# Design review: a nanobody against a YecR-like lipoprotein

The target was the YecR-like lipoprotein of Enterobacteriaceae.

Target sequence: MKRVLIAATLLLLAGCTITKEAEVSSVDTTSGVVRLSFNQQMMQTARYDEYVAQGTANKQCQQLGYATAVAFGQPVQTCSLISGSGCMNTKITIQYQCRGIAIDPNRAAW

Starting nanobody, numbered sequentially along the chain: QVQLVESGGGLVQPGGSLRLSCAASGFTISNARMTWVRQAPGKGPEWIADISTEGSEYRDDSTKGRFTISRDNAKNTLYLQMTSLKPEDTALYYCTALEILNNNSPNAKDYRGPGTQVTVSS

The two are predicted to dock like this:
Amino acid sequence: MKRVLIAATLLLLAGCTITKEAEVSSVDTTSGVVRLSFNQQMMQTARYDEYVAQGTANKQCQQLGYATAVAFGQPVQTCSLISGSGCMNTKITIQYQCRGIAIDPNRAAW
Amino acid sequence: QVQLVESGGGLVQPGGSLRLSCAASGFTISNARMTWVRQAPGKGPEWIADISTEGSEYRDDSTKGRFTISRDNAKNTLYLQMTSLKPEDTALYYCTALEILNNNSPNAKDYRGPGTQVTVSS
Repeated sequence: MKRVLIAATLLLLAGCTITKEAEVSSVDTTSGVVRLSFNQQMMQTARYDEYVAQGTANKQCQQLGYATAVAFGQPVQTCSLISGSGCMNTKITIQYQCRGIAIDPNRAAW
Repeated sequence: QVQLVESGGGLVQPGGSLRLSCAASGFTISNARMTWVRQAPGKGPEWIADISTEGSEYRDDSTKGRFTISRDNAKNTLYLQMTSLKPEDTALYYCTALEILNNNSPNAKDYRGPGTQVTVSS
């Protein structure tokens, strides 16, 4: 039991942290909210590259006419696969508020 | 009264360099996410780069190797250093500011300057 617990702990620290790409999962054009998501399986610690995620959100907000995206709140966790008494797959969602005026309404160049 | 005033634009030959400045007054730029955006005639706005209140820089990949965002908090001024300029960089360049009051739900004021024209032509 000690050796199994030590091995599981080492796997969690050394081998179970994985970097995922957060991808656009929804765009609410009315509220200006962009959501990026990635999945975390049971027994897995998933991370995302915040620099890449920020760039992705910025580009999406730019397409909506904003200057930048600002993350708000804490990442939302939703169980996307339930098996028995546990969650087998968790969807992690990062929410961004599109902000900043990038379009000049007096300059209809676009 | 808040103002953002861009300067440093002009006519430059391909391969040239320019440094744009965005002087801010009426607020402290270190309390804002500062952003450079450009817009060419007949095109939508294009995000170039921003710098967070903590000083983290985020740059668009298409200009990352040529354009560098920076700020001088003592002068309350944002900069965009542009090198290896190409004709497709011709645009009106804006700075914008989003003053952020907290990390969870920004109670933000959005500010934008009138822009400075950059024209890259032989």

All structures and outcomes here were predicted by computation, not measured.

## CDR3 and CDR1

The first variant carried P106L in CDR3 of the starting nanobody, which could not be placed reliably on the target. The predicted verdict was an improved binder, and it became the parent sequence. L106 lay against target F72 and Q97, suggesting that its longer nonpolar side chain helped seat the loop.

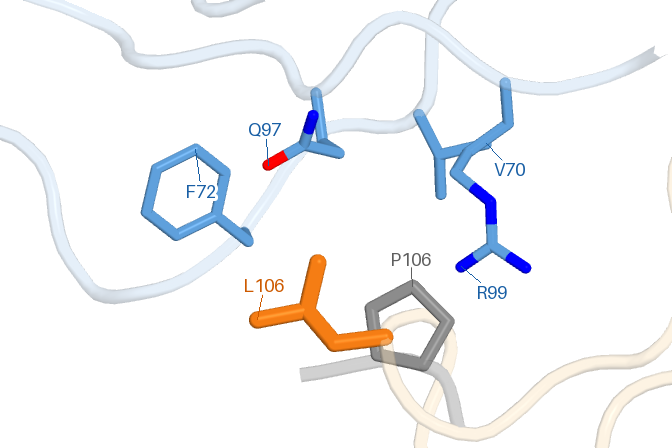
P106L near target F72 and Q97, with the old side chain gray, the new one orange and target residues blue. Each close-up shows one of several predicted models, with close polar atoms joined by dashes; the description keeps to bonds found in a majority of the models.

R33Y and L98V changed a CDR1 arginine that rested on target T68 and a CDR3 leucine that touched target V70 and R99. The prediction was a large regression from the parent sequence. No dependable pose remained to show which substitution was responsible.

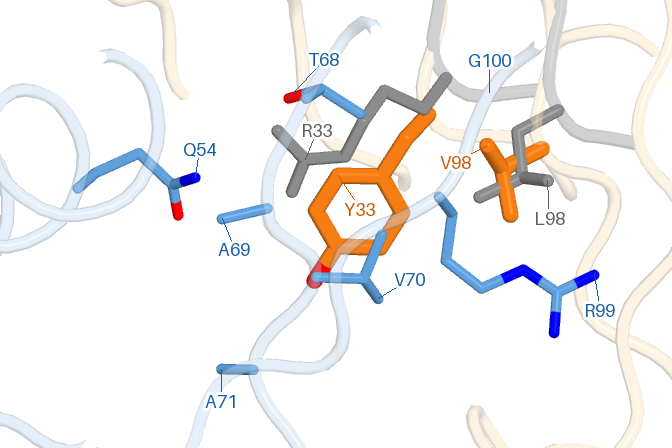
R33Y and L98V near target Q54, T68, V70 and R99.

## CDR2 and the flanking loops

R33H was paired with Y58M, which replaced a CDR2 tyrosine that hydrogen-bonded to target E50 and lay against target Y51 and Q54. The modelled grip was far looser than before, with no settled complex. Methionine may have covered the target helix less well than a flat ring, though binder R33 was also lost.

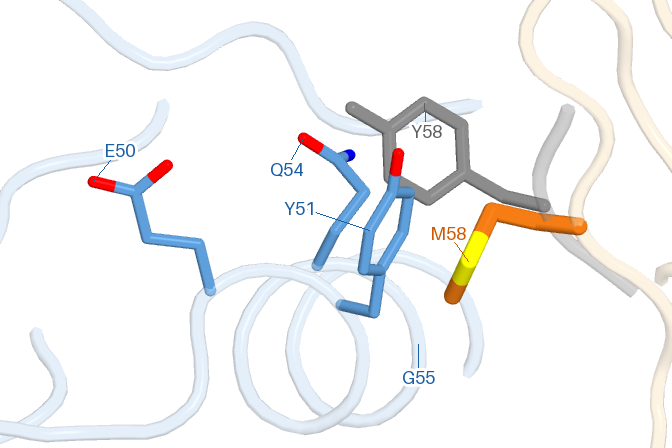
Y58M near target E50, Y51 and Q54.

D50H and E57W removed two CDR2 acids: D50 hydrogen-bonded to target N58 and T68, while E57 only grazed target Y51. The computed verdict was a severely impaired binder, without a reliable placement. Histidine may not have fitted the small aspartate's polar site, but the tryptophan could also have contributed.

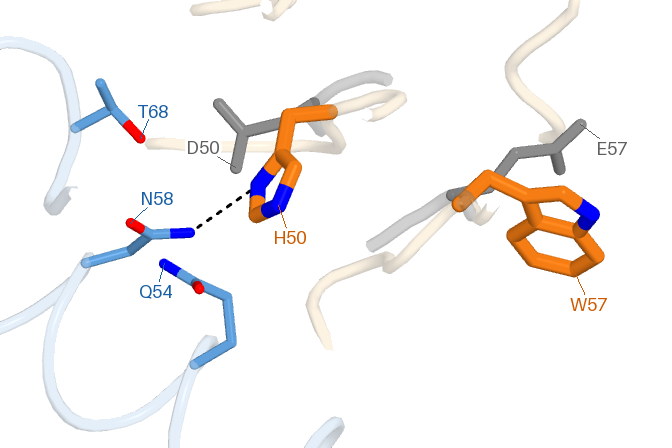
D50H and E57W near target Q54, N58 and T68.

Y58N removed the binder's ring from target E50, Y51 and Q54, while L106P removed its leucine from target F72 and Q97. This was predicted to be a steep regression from the parent sequence. The pose became uncertain again, and undoing the earlier leucine gain could alone have explained that.

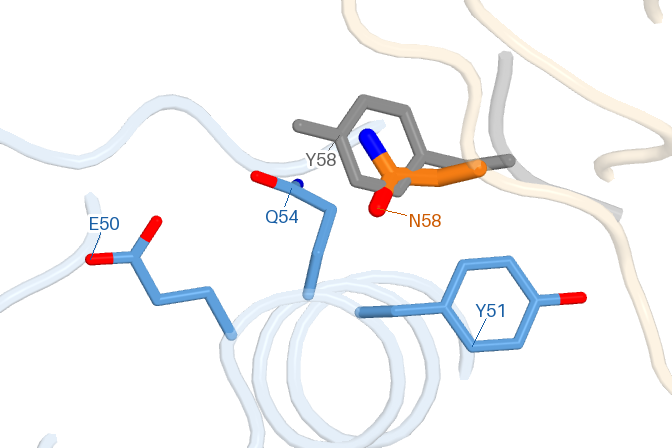
Y58N near target E50, Y51 and Q54.

## CDR3 around target R99, alongside CDR2

L98N made the binder's contact with target V70 and R99 polar. With it came D110G, removing an aspartate that formed a salt bridge with target R99, bonded to the backbone of target G100 and touched target I101. The expected grip was much looser than before, and no clear pose emerged. Losing nonpolar packing and charge pairing around one arginine was a plausible cause.

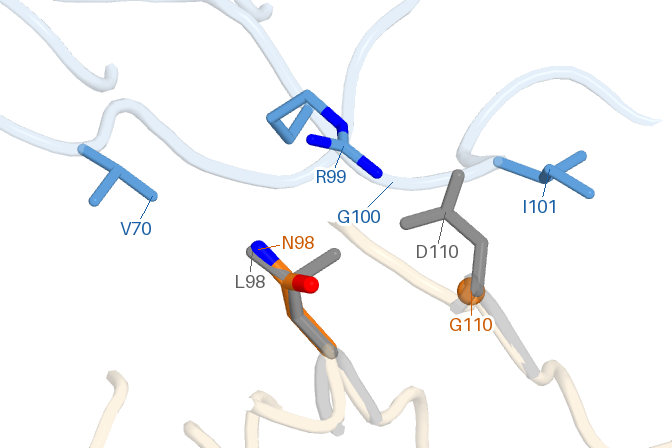
L98N and D110G laid onto the parent's pose, near target V70, R99, G100 and I101.

R59S and N107L altered binder R59, whose backbone hydrogen-bonded to target Y51, and binder N107, which had no lasting target contact. The predicted verdict was a greatly impaired binder with no trustworthy pose. The contacts did not explain this, since serine could offer the same backbone bond.

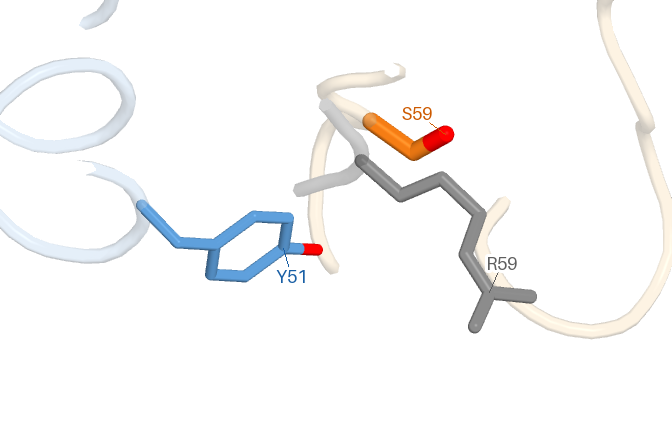
R59S near target Y51.

S56K changed a CDR2 serine with no stable target partner, and L98V shortened the binder's leucine beside target V70 and R99. The model gave a large improvement on the parent sequence, and both substitutions were carried forward. V98 kept the leucine's partners, K56 made no persistent contact, and binder D110 lost its bond to target G100, so the contacts offered no clear reason. Valine was evidently acceptable here, which cast suspicion on R33Y in their earlier pairing.

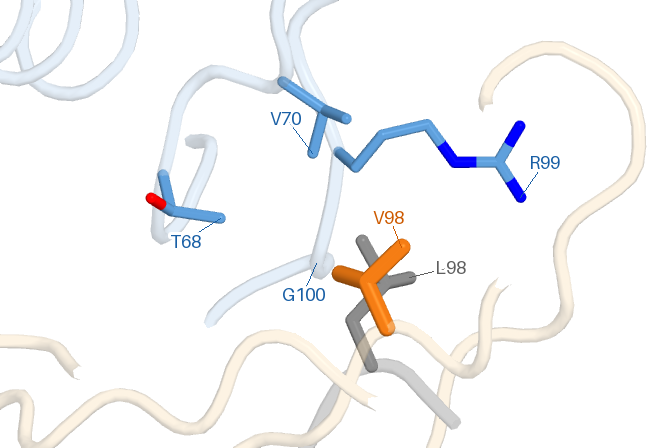
L98V near target T68, V70, R99 and G100.

A108M and D110L both affected the binder's hold on target R99, which A108 touched and bonded through its backbone, and with which D110 paired by charge. The computed grip was far looser than before, with no defined complex. The missing charge, crowding by methionine, or both were likely causes.

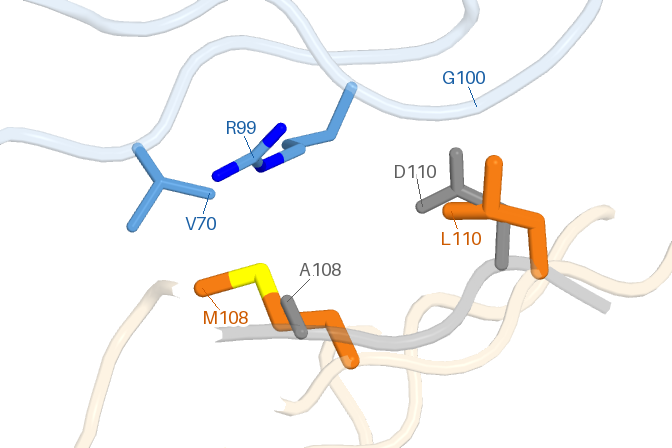
D110L and A108M near target V70, R99 and G100.

E57I and D110V replaced the binder's glancing contact with target Y51 and its salt bridge to target R99. The modelled verdict was a badly impaired binder that could not be positioned with confidence. Another setback without D110 suggested that its charge mattered, although that loss was not isolated.

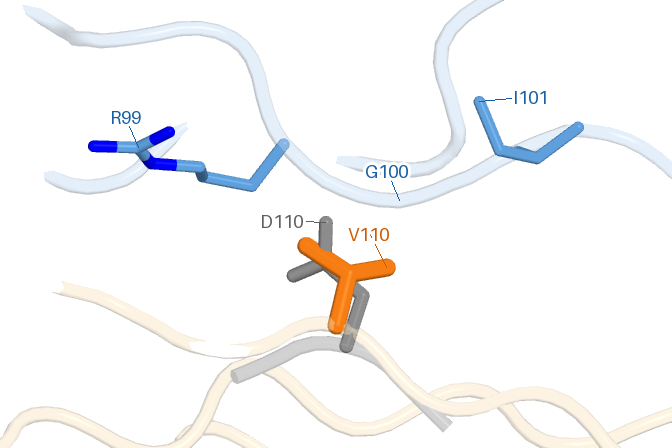
D110V near target R99, G100 and I101.

## Contacts with target Y51, Q54 and T68

R33Y returned with L106I. In the parent sequence, R33 now hydrogen-bonded to target Q54 as well as touching target T68, and L106 met target F72. The prediction was a large regression, with no credible pose. Tyrosine at binder position 33 was again suspect, though isoleucine's branching near the backbone might have disturbed CDR3.

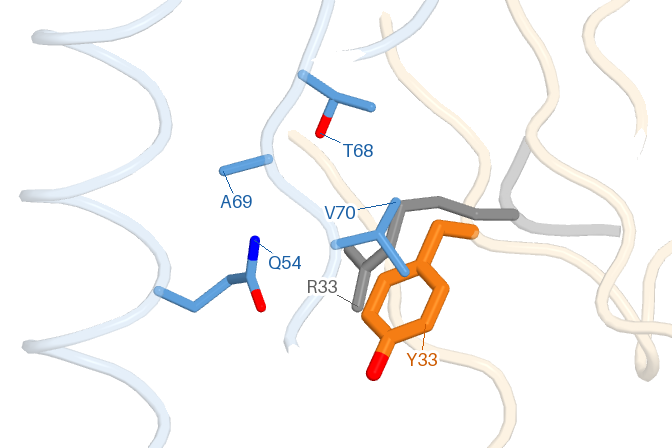
R33Y near target Q54, T68, A69 and V70.

E57V and R59Y changed the CDR2 residues that met target Y51 through a slight touch and a backbone bond, respectively. The predicted grip was about as tight as before, and neither was retained. Both contacts survived, though binder P45 left target G65. Neither interaction appeared to need the original side chain.

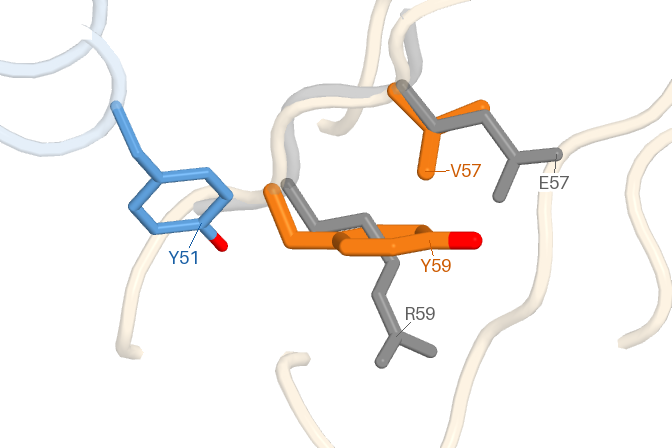
R59Y and E57V near target Y51.

R33W replaced the binder's arginine beside target Q54 and T68, while A108G trimmed its alanine against target R99. The computed verdict was an improved binder, which became the parent sequence. W33 lay against target Q54 and V70 and hydrogen-bonded to target T68, and G108 kept the backbone bond to target R99. Binder S105 gained a backbone bond to that arginine, and binder D110 regained its bond to target G100.

Tryptophan's broad ring and NH donor may have suited this site in a way tyrosine and histidine did not, and glycine may have let CDR3 settle. Their contributions were not separated.

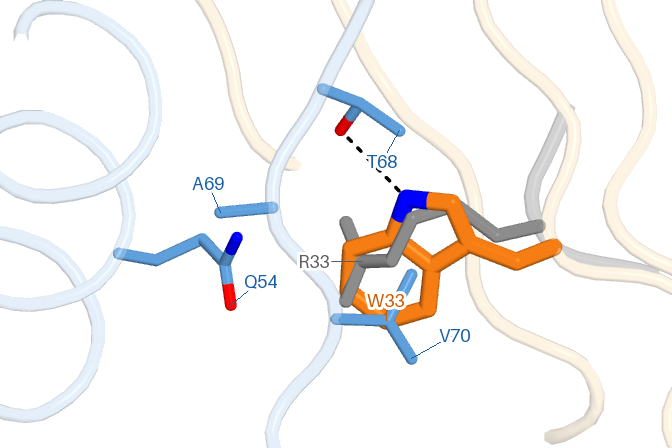
R33W near target Q54, T68, A69 and V70.

## Target T68 to F72 and the neighboring helix

I100F changed a CDR3 residue with no regular target contact, while L106P removed the binder's leucine from target F72 and Q97. The model showed essentially no change from the parent sequence, which was kept. F100 and P106 both touched target V70, and the P106 backbone bonded to target R99, while binder S105 lost its bonds to target A71 and R99. New contacts apparently offset lost ones, so the cost of proline seemed to depend on its surroundings.

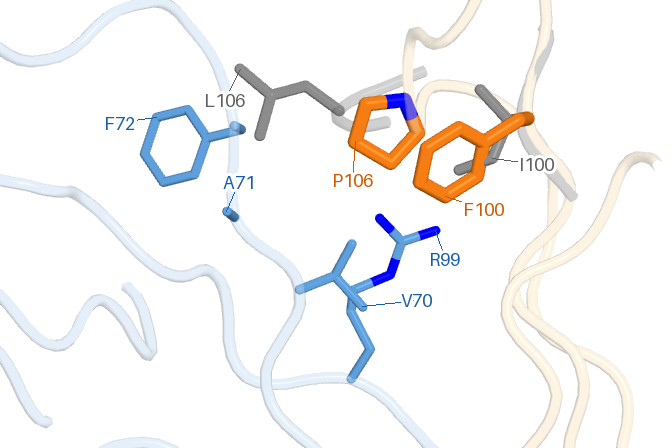
L106P and I100F near target V70, A71, F72 and R99, with the old binder laid onto the new pose.

D50G removed the binder's side chain bonded to target N58 and T68, and Y58F took the hydroxyl from its ring beside target Y51 and Q54. The expected grip was looser than before, although a pose persisted. G50 made no lasting contact, whereas F58 touched target E50, Y51 and Q54. Binder W47 traded target G55 for T68, binder K56 reached target E50, and framework V37 and P45 lost target A67 and G65, respectively. Since the ring kept its partners, the missing aspartate was the likelier cause.

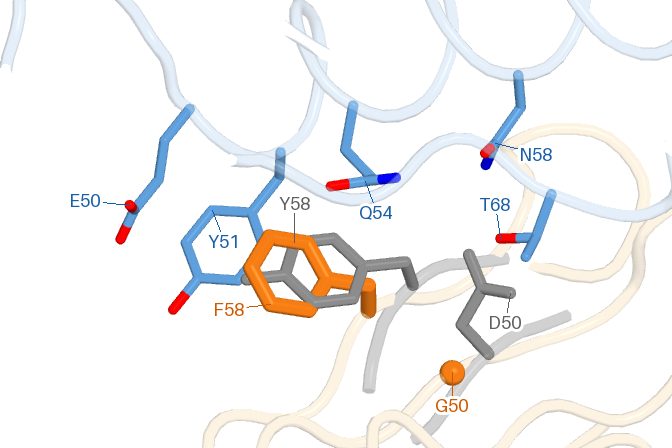
Y58F and D50G near target E50, Y51, Q54, N58 and T68.

V98L lengthened the binder's valine against target R99, and S105P replaced a CDR3 serine that hydrogen-bonded to target A71 and R99. The predicted verdict was a roughly equivalent binder, so the parent sequence stayed. L98 touched target V70 and R99, and P105 rested on target V70 and F72, perhaps making up in packing for the lost bonds. The tolerance of leucine hinted that S56K had mattered in the earlier gain.

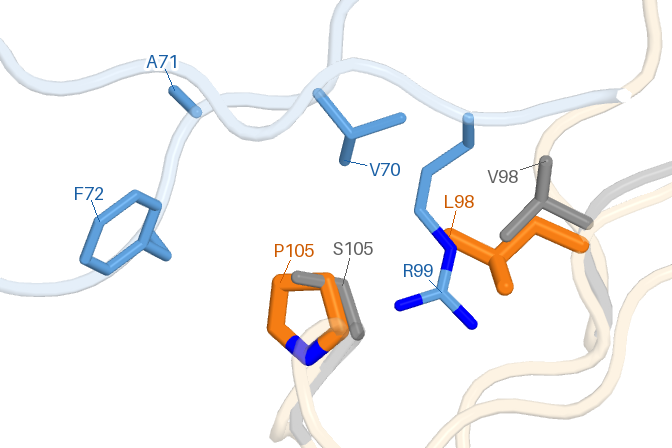
S105P and V98L near target V70, A71, F72 and R99.

S105M changed the same serine, while D110Y replaced the binder's aspartate that engaged target R99 and G100. The prediction was a large regression from the parent sequence, leaving no convincing pose. The lost salt bridge was again a likely reason, though either bulky replacement could have crowded the loop.

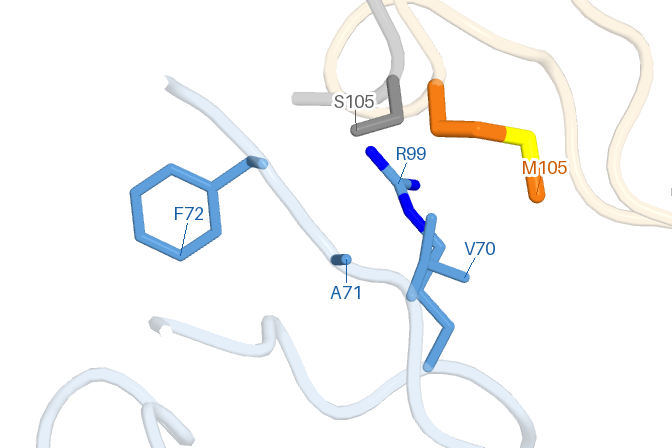
S105M near target V70, A71, F72 and R99.

## The whole interface

The best design carried R33W, S56K, L98V, P106L and A108G. It had a confidently modelled interface and was predicted to bind far better than the start.

Its sequence: QVQLVESGGGLVQPGGSLRLSCAASGFTISNAWMTWVRQAPGKGPEWIADISTEGKEYRDDSTKGRFTISRDNAKNTLYLQMTSLKPEDTALYYCTAVEILNNNSLNGKDYRGPGTQVTVSS

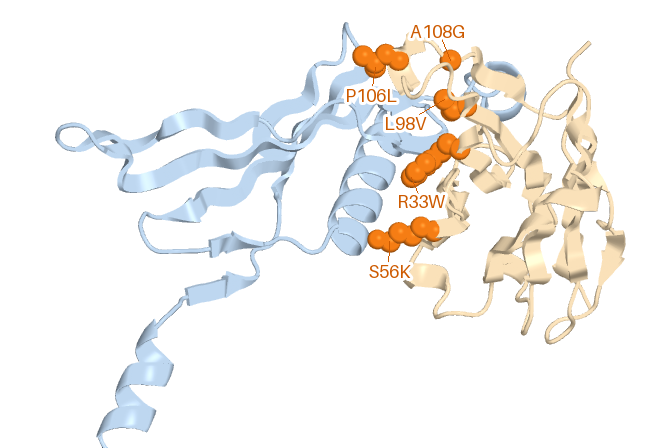
The final complex, with the target pale blue, the binder pale orange and side chains that differ from the start as orange spheres.

In CDR3, the predictions favored surrounding target R99 with an acid at binder position 110, valine or leucine at 98, and a small residue at 108 offering a backbone bond. Binder L106 covered target F72 and Q97, while binder S105 supplied hydrogen bonds. Proline was tolerated at either position in variants that gained other packing.

Across the target helix and T68, they favored tryptophan at binder position 33, a hydrogen-bonding aspartate at 50 and an aromatic ring at 58. In the final model, binder K56 and D60 formed salt bridges with target E50 and K59, respectively. The framework also contributed: W47 lay along the target helix, and Q39, P45, Y94 and R112 gathered around target I103.

The predictions argued most consistently against giving up binder D110. They also disfavored tyrosine or histidine at binder position 33, histidine or glycine at 50, and nonaromatic residues at 58. Each of these cautions came from paired substitutions, so none was established for one residue alone.